# An antibody Fv against a YdhG-like protein

The target was a YdhG-like domain-containing protein from Intrasporangiaceae, possibly a single domain of it. The binder, an antibody Fv, sat along a helix and the following loop, and also reached the target's C-terminal region. Nothing was measured in a laboratory: all structures and outcomes were computed predictions.

Target: MAMPKFESVAEYDAHCSVEGRAALGVIRSLTAQLVKDPEERLSYGIPTLFVGGKRIVHMAAWAEHLALYPVPPSPPDDPGLASNLEPYVKGKGTLYFPYAAGLPTAVLERVLRAHLIRAGQWPA

Starting design: VH: QVQLQHSGGGLEQPGGSLRISCAASGFTVSSYAMSWVRQAPGKGLQWVSTIQRLSDIAHYADSVRGRFTVSRDTSKNMVYLQMNSLRVEDTALYYCVKQGLFEFFWGQGTLVTVSS VL: DIQMTQSPATLSVSPGETVTLSCRASQSIYNLLAWYRHKAGQAPMILVSGASIRASGAPARFSGSGYGTEFTLTITSLQSEDFAVYYCLQFGRYPWTFGQGTKVEVK

Co-folded model of the target and the binder:
Amino acid sequence: MAMPKFESVAEYDAHCSVEGRAALGVIRSLTAQLVKDPEERLSYGIPTLFVGGKRIVHMAAWAEHLALYPVPPSPPDDPGLASNLEPYVKGKGTLYFPYAAGLPTAVLERVLRAHLIRAGQWPA
Amino acid sequence: QVQLQHSGGGLEQPGGSLRISCAASGFTVSSYAMSWVRQAPGKGLQWVSTIQRLSDIAHYADSVRGRFTVSRDTSKNMVYLQMNSLRVEDTALYYCVKQGLFEFFWGQGTLVTVSS
Amino acid sequence: DIQMTQSPATLSVSPGETVTLSCRASQSIYNLLAWYRHKAGQAPMILVSGASIRASGAPARFSGSGYGTEFTLTITSLQSEDFAVYYCLQFGRYPWTFGQGTKVEVK
Repeated sequence: MAMPKFESVAEYDAHCSVEGRAALGVIRSLTAQLVKDPEERLSYGIPTLFVGGKRIVHMAAWAEHLALYPVPPSPPDDPGLASNLEPYVKGKGTLYFPYAAGLPTAVLERVLRAHLIRAGQWPA
Repeated sequence: QVQLQHSGGGLEQPGGSLRISCAASGFTVSSYAMSWVRQAPGKGLQWVSTIQRLSDIAHYADSVRGRFTVSRDTSKNMVYLQMNSLRVEDTALYYCVKQGLFEFFWGQGTLVTVSS
Repeated sequence: DIQMTQSPATLSVSPGETVTLSCRASQSIYNLLAWYRHKAGQAPMILVSGASIRASGAPARFSGSGYGTEFTLTITSLQSEDFAVYYCLQFGRYPWTFGQGTKVEVK
């Protein structure tokens, strides 16, 4: 694991910048509005969301950006998602959201929903 | 401009039914989680129910589950709370609440009184 | 369910004073906490959300802080309209839960 050795999400959060914690807060607030009982724990050293015991998405607050892993497939009812995500894709499956650019909450919501659909957890 | 206009409150007997409504303007009700929160006389605020954004999945406080149903009509931009098997302890001022990311907009509330 | 505990239950103070109200969550809610002022006969007024983000329209004398399980609301230079009941709300998971309230009353 290339990530720092934190033992809990609380410990991870305590070592985030103000910007990083705010970014994680956006994801957490969106998730709370989409699902009843989101769970969150570290997996591969970073905060990871679970719904119904299924892995939904990994999230990391880096020094200057929020990252989400992996890039979700487009759901059948959101076929344009993949093209709308292209500006945010870095490397082989990272979605990259610089804090300085402001987080695109509508896009992030679509990403979360797409992962929930892939995992068989939408609606939840 | 966001507005939430309540209607349908009133007096009912225990065991009766009542539907209260919240008409939204300035936003689309399906795009937001919509909640009902109540305050009984002399009591604090109590969450009652939420209908999730982008779905019809709803959640309820234990005290109302099985008796109350929250729903929305996107074509009329309305949120409803159907209250069945009413009890005296359901007497309260009921607020409709639009939930944003970190923002909440509350209507003015409608009074439901349950008494013999 | 996440329990929210407010302290103190009642605070007797004079206009112009600065006060700090506390809210504790039974488990981490990150920053998914809001503070409300509720005056009799009025809808609750949101003051702070996201633990520390002052709501649009809320007076600058209100500020919030905290993360995880411990949160505070600070009111500087209390005004006559600030004598009211204050609630914290967690909105991180259902059921939403409010604290029992802190009544701020004139000494």

Numbering is sequential along each chain. Binder residues are marked VH or VL, and unmarked residues belong to the target.

## The VH loops at the helix

The first mutant carried VH L101N in CDR-H3, where leucine had rested against Val26, Ser29 and Leu30, its backbone hydrogen-bonded to Ser29. The predicted effect on binding was positive, and the change was kept. Asparagine gave up the packing but hydrogen-bonded to Ser29, while VH Ile57 gained contact with Ala124. A polar partner may have suited the serine in this setting.

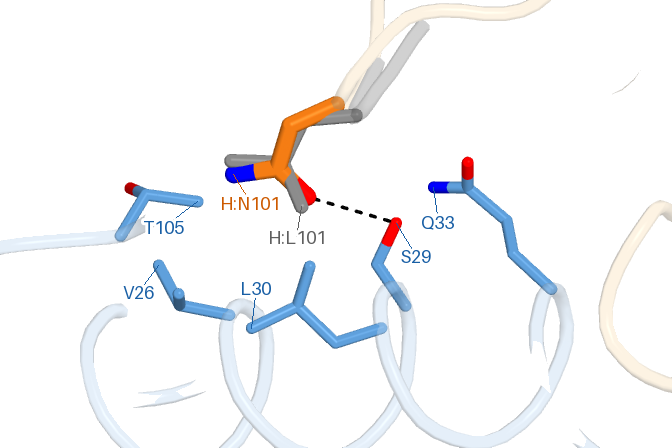
VH L101N is shown with the old side chain gray, the new one orange, and target Val26, Ser29 and Leu30 blue. Throughout, dashed lines are the polar contacts of just the one model drawn; the description keeps to bonds found in a majority of the models.

VH Q52I replaced a CDR-H2 glutamine that hydrogen-bonded to the Leu34 backbone. This mutant was predicted to stick far worse than the best design so far and was dropped. Isoleucine lay against Gln33, and VH Arg53 lost its contacts with Gln33 and Leu34. The glutamine may have helped position that neighbor.

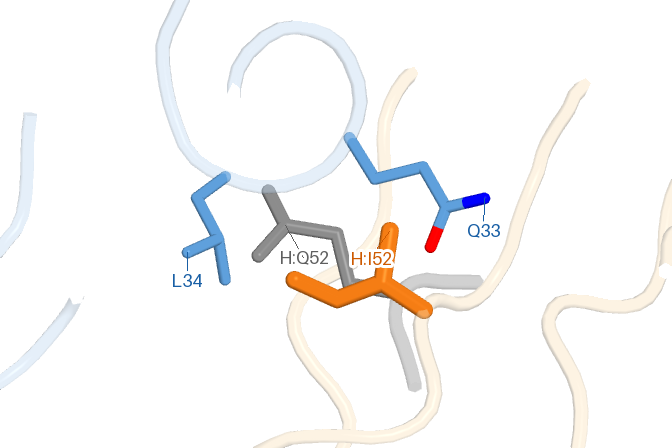
VH Q52I is shown near Gln33 and Leu34, with the old binder laid onto the new pose.

## CDR-L1 and target Arg28

VL Y30Q removed a ring that lay against Arg28. Predicted binding was greatly weakened, and tyrosine was retained. The binder shifted, leaving the glutamine only grazing Val107, while VH Phe102 left Ser29 and VL Tyr67 left Asp13. The ring probably helped set the orientation of the Fv.

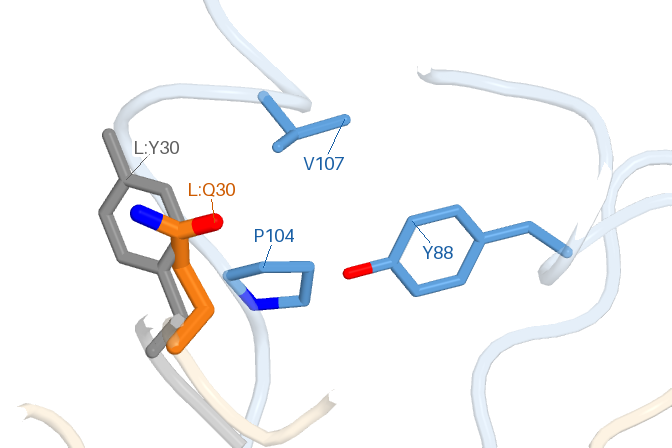
VL Y30Q is shown near Tyr88, Pro104 and Val107, with the old binder laid onto the new pose.

VL L32D replaced a leucine in contact with Arg28 and Ser29. The modelled hold on the target was far weaker, and the change was discarded. No reliable placement emerged. Although aspartate could in principle pair with arginine, losing nonpolar surface and burying a charge probably cost more.

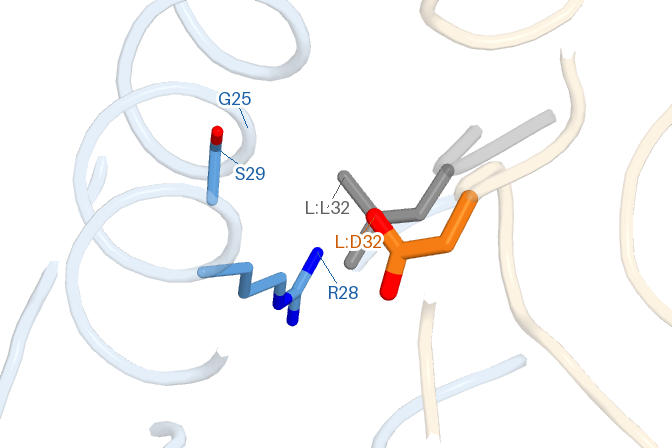
VL L32D is overlaid on the earlier pose beside Gly25, Arg28 and Ser29.

## CDR-H2 and CDR-H3

The next mutant combined VH L54E, I57V, G100I and N101K. VH Leu54 had contacted Leu34, Glu109 and Trp122, VH Ile57 had covered Pro123 and Ala124, VH Gly100 had brushed Gln33, and VH Asn101 had hydrogen-bonded to Ser29. The predicted effect was strongly negative, and none was kept. The complex could not be modelled with confidence. Repulsion between the new glutamate and Glu109 was plausible, but no single change could be blamed.

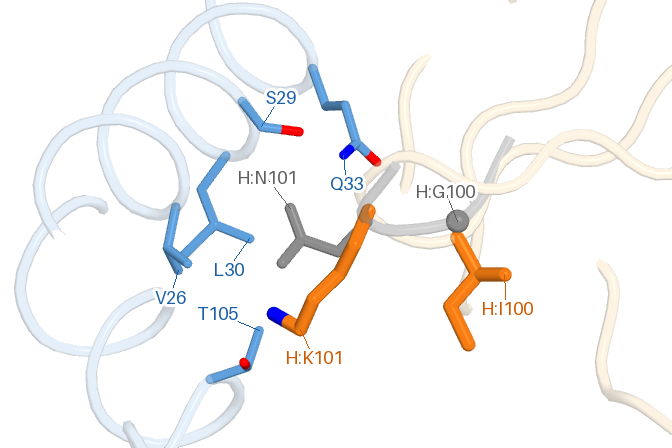
VH N101K and G100I are overlaid on the earlier pose near Ser29, Leu30 and Gln33.

VH Q52S shortened the side chain that reached the Leu34 backbone. The mutant was expected to bind far worse than the best design so far, and glutamine stayed. Serine found no steady partner, and VH Arg53 again lost Gln33 and Leu34, despite new contacts elsewhere. Polarity without reach appeared insufficient.

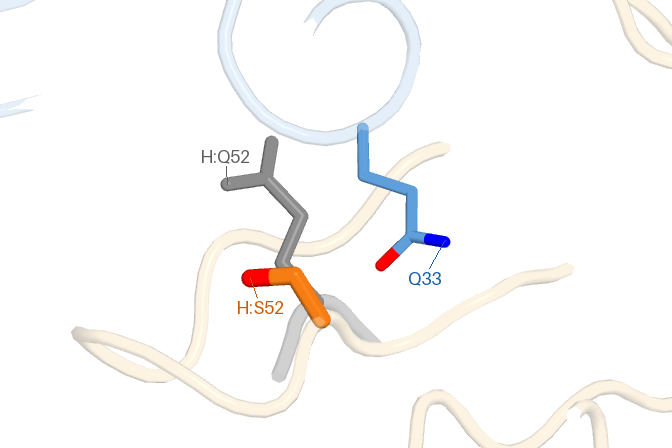
VH Q52S is shown near Gln33, with the old binder laid onto the new pose.

VH N101Y exchanged the asparagine bonded to Ser29 for an aromatic residue. Computed binding was much weakened, and the change was rejected. The binder had no dependable pose, perhaps because the ring was too large to fit against the helix.

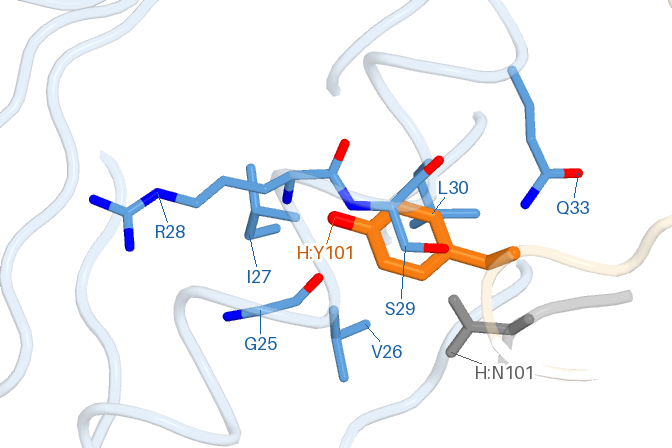
VH N101Y is overlaid on the earlier pose near Val26, Ser29, Leu30 and Gln33.

## CDR-L3, the VH loops and the edges of the site

VH I57Y and G100Y were combined with VL G92R and Y94L. Beforehand, VH Ile57 lay on Pro123 and Ala124, whereas the others made only glancing contacts: VH Gly100 with Gln33, VL Gly92 with Ala32, and VL Tyr94 with Ala32, Gln33 and Val35. The predicted hold was stronger, and all four changes were carried forward.

VH Tyr57 still covered Pro123 and Ala124, and VH Tyr100 met Leu30 and hydrogen-bonded to Thr105. VL Arg92 formed a salt bridge with Glu39, while VL Leu94 rested on Lys36, their backbones hydrogen-bonded. Filling loosely engaged positions probably outweighed the loss of VH Arg53's hydrogen bond to Gln33 and its contact with Leu34, although this mutant could not separate the contributions.

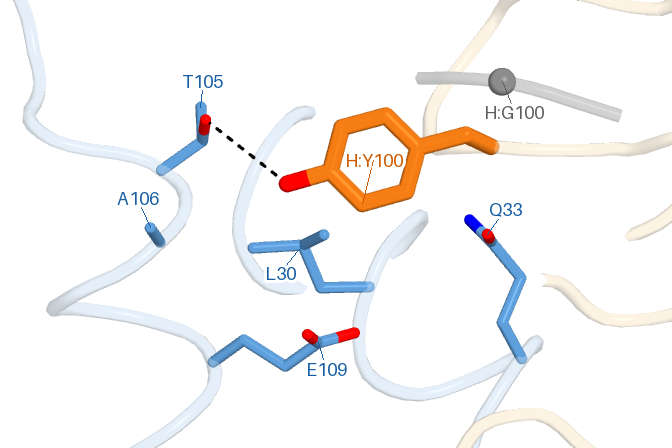
VH G100Y is shown with Leu30, Gln33, Thr105 and Glu109.

VL R92F replaced the arginine paired with Glu39. This binder was predicted to stick worse than the best design so far, so arginine remained. Phenylalanine merely skimmed Ala32, VL Arg93 lost its salt bridge to Asp37, and VL Leu94 lost its backbone bond to Lys36. The positive charge seemed to help hold CDR-L3 against this acidic stretch.

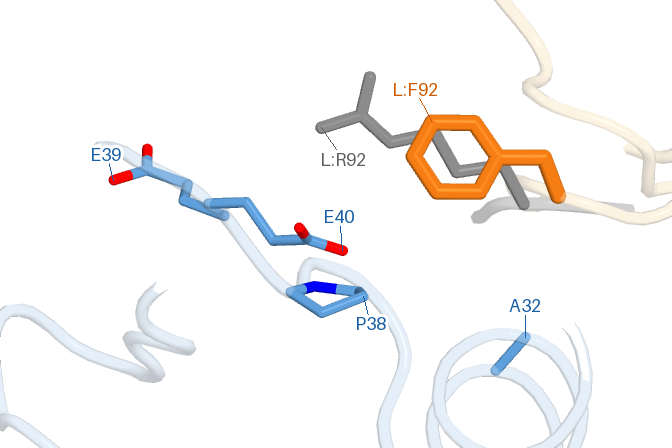
VL R92F is shown with Ala32, Pro38, Glu39 and Glu40.

VH Y57R altered the residue covering Pro123 and Ala124. Predicted binding was about unchanged, and tyrosine was retained. Arginine preserved that packing and added a hydrogen bond to the Pro123 backbone. Covering the target's tail apparently did not require a ring, and the extra bond brought no evident benefit.

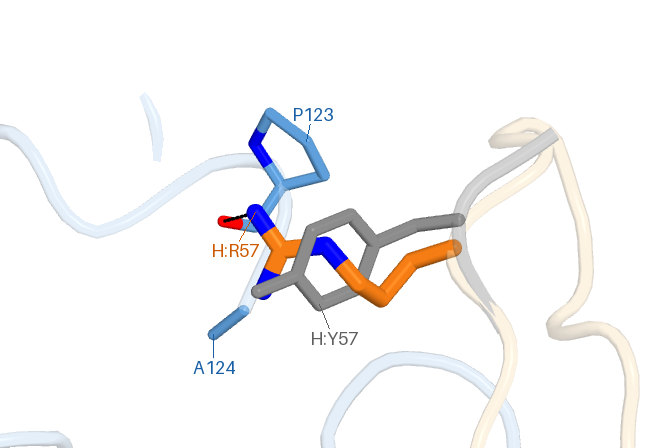
VH Y57R is shown with Pro123 and Ala124.

## The helix face under CDR-H3 and CDR-L1

VH L54P, N101I and F102G were made together with VL Y30E. VH Leu54 had touched Glu109 and Trp122, and VL Tyr30 had touched Arg28. VH Asn101 had engaged Ser29, Leu30 and Gln33, beside VH Phe102 on Gly25, Val26 and Ser29. The modelled hold was far weaker, and the set was discarded. No trustworthy arrangement was found. Stripping aromatic rings from the helix was a likely cause, though the proline might also have distorted CDR-H2.

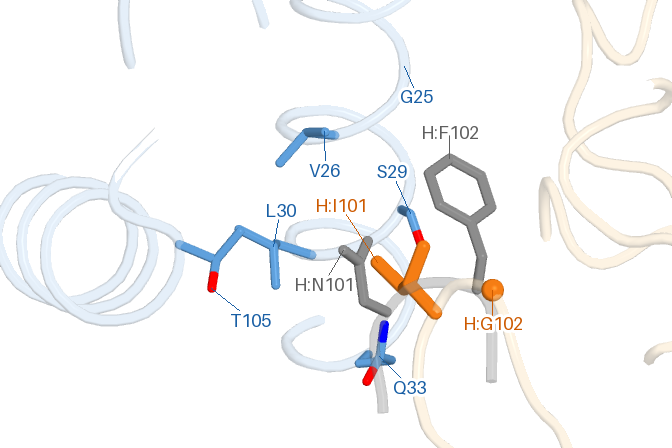
VH N101I and F102G are overlaid on the earlier pose near Gly25, Val26, Ser29 and Leu30.

VL Y30I put a branched aliphatic residue in place of the tyrosine on Arg28. The computed effect on binding was strongly negative, and tyrosine stayed. Isoleucine still touched Arg28, but VL Tyr67 lost its hydrogen bond to that arginine and VH Phe102 left Val26. Together with the glutamine result, this suggested that tyrosine's broad, flat shape mattered more than hydrophobicity or polarity alone.

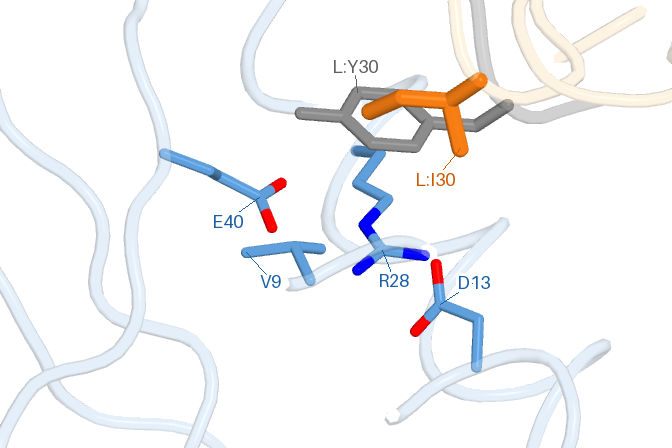
VL Y30I is shown with Val9, Asp13, Arg28 and Glu40.

VH N101G removed a side chain that hydrogen-bonded to Ser29 and touched Leu30, at a position whose backbone bonded to Ser29 and Gln33. The mutant was predicted to stick about as well as the best design so far and was not adopted. Glycine retained only the backbone bond to Gln33, suggesting that the asparagine side chain added little in this background.

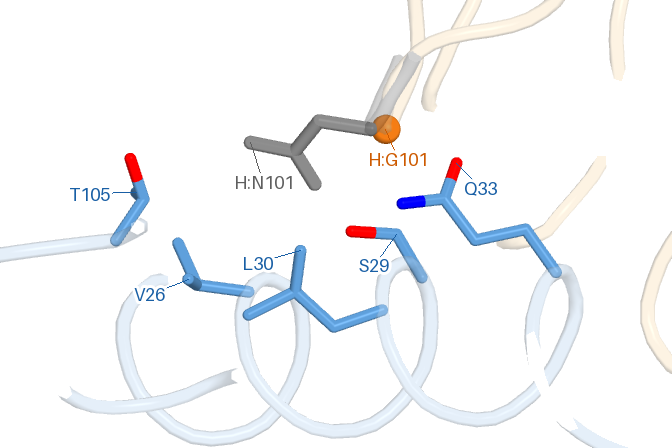
VH N101G is shown with Ser29, Leu30 and Gln33.

VH N101I replaced the same asparagine at Ser29, Leu30 and Gln33. Predicted binding was essentially unchanged, and asparagine remained. Isoleucine nestled against Val26, Leu30 and Thr105 and kept the backbone bond to Ser29. Added packing may have balanced the lost hydrogen bonds.

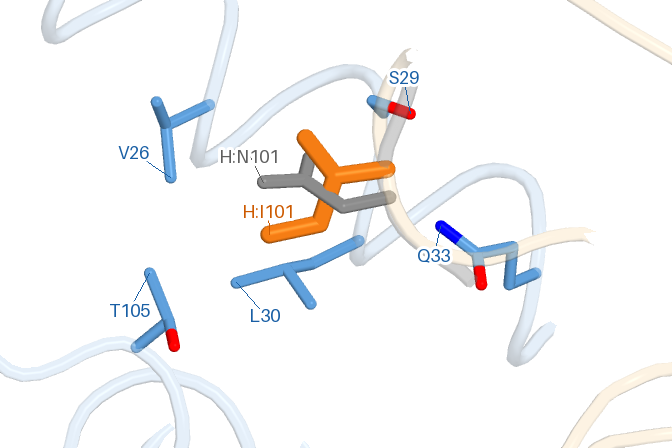
VH N101I is shown with Val26, Ser29, Leu30 and Thr105.

VH N101L exchanged that asparagine, with its side-chain bond to Ser29, for the starting leucine. The predicted hold was stronger, and the change was kept. Leucine lay on Leu30 and, unlike glycine or isoleucine, preserved the backbone bonds to both Ser29 and Gln33. VH Leu54 also regained Leu34. The preference seen in the first mutant had thus reversed, possibly because the intervening changes, including the adjacent VH Tyr100, had altered how the loop sat.

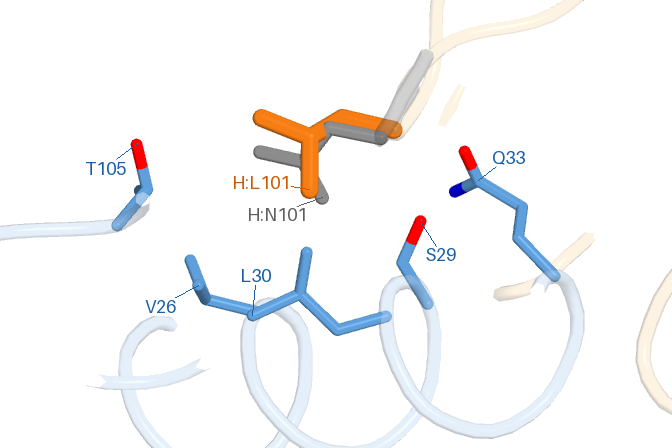
VH N101L is shown with Ser29, Leu30 and Gln33.

## CDR-H2 at the end of the helix

VH Q52D replaced a glutamine that by then only brushed Ala32 through Lys36 and Ala124. The predicted effect was strongly negative, and glutamine was retained. Aspartate grazed Gln33 and Leu34, VH Arg53 came off Gln33, and VL Arg92 lost its salt bridge to Glu39. Glutamine's own light contacts did not explain so large a loss. All three replacements, however, cost VH Arg53 its packing on Gln33, which suggested a supporting role.

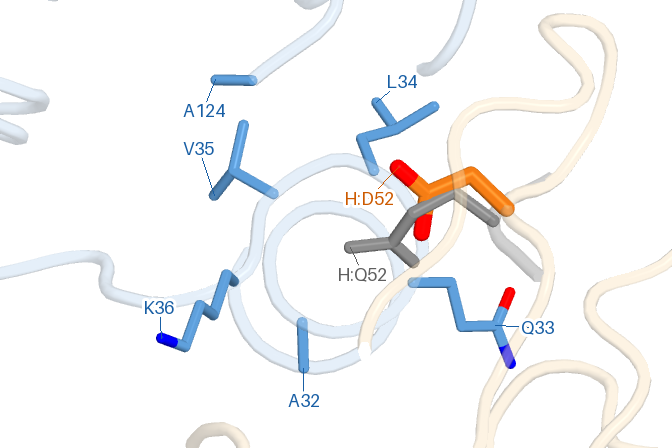
VH Q52D is shown with Gln33, Leu34, Lys36 and Ala124.

## The whole interface

The best design overall carried VH I57Y and G100Y with VL G92R and Y94L, and had leucine restored at VH position 101. It was predicted to bind far better than the start, with a confidently modelled interface.

Final design: VH: QVQLQHSGGGLEQPGGSLRISCAASGFTVSSYAMSWVRQAPGKGLQWVSTIQRLSDYAHYADSVRGRFTVSRDTSKNMVYLQMNSLRVEDTALYYCVKQYLFEFFWGQGTLVTVSS VL: DIQMTQSPATLSVSPGETVTLSCRASQSIYNLLAWYRHKAGQAPMILVSGASIRASGAPARFSGSGYGTEFTLTITSLQSEDFAVYYCLQFRRLPWTFGQGTKVEVK

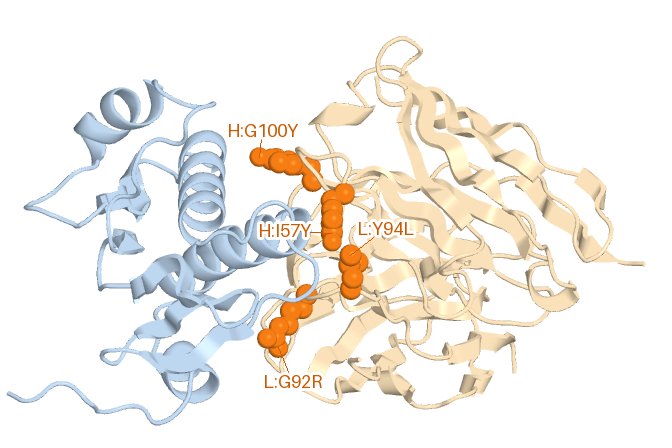
The final complex is shown with the target pale blue, the binder pale orange, and side chains that differ from the start as orange spheres.

Along the helix, the predictions favored aromatic and nonpolar cover: VL Tyr30 and VL Leu32 at Arg28, VH Phe102 over Gly25 and Ser29, and VH Leu101 on Leu30 with its backbone bonds intact. Framework VL Tyr67 added hydrogen bonds to Asp13 and Arg28. The preference at VH position 101 depended on its surroundings, and VH Tyr100 was neither tested alone nor among the final contacts.

Beyond the helix, they favored positive charge facing Asp37 and Glu39, supplied by VL Arg92 and VL Arg93, with VL Leu94 against Lys36. In CDR-H2, the favored arrangement had VH Gln52 beside VH Arg53, which paired with Glu109, VH Leu54 against Leu34 and Trp122, and tyrosine or arginine at VH position 57 over the target's tail.

The predictions argued against replacing VH Gln52 or VL Tyr30, placing aspartate at VL position 32, trading VL Arg92 for a neutral ring and, in the background tested, putting tyrosine at VH position 101.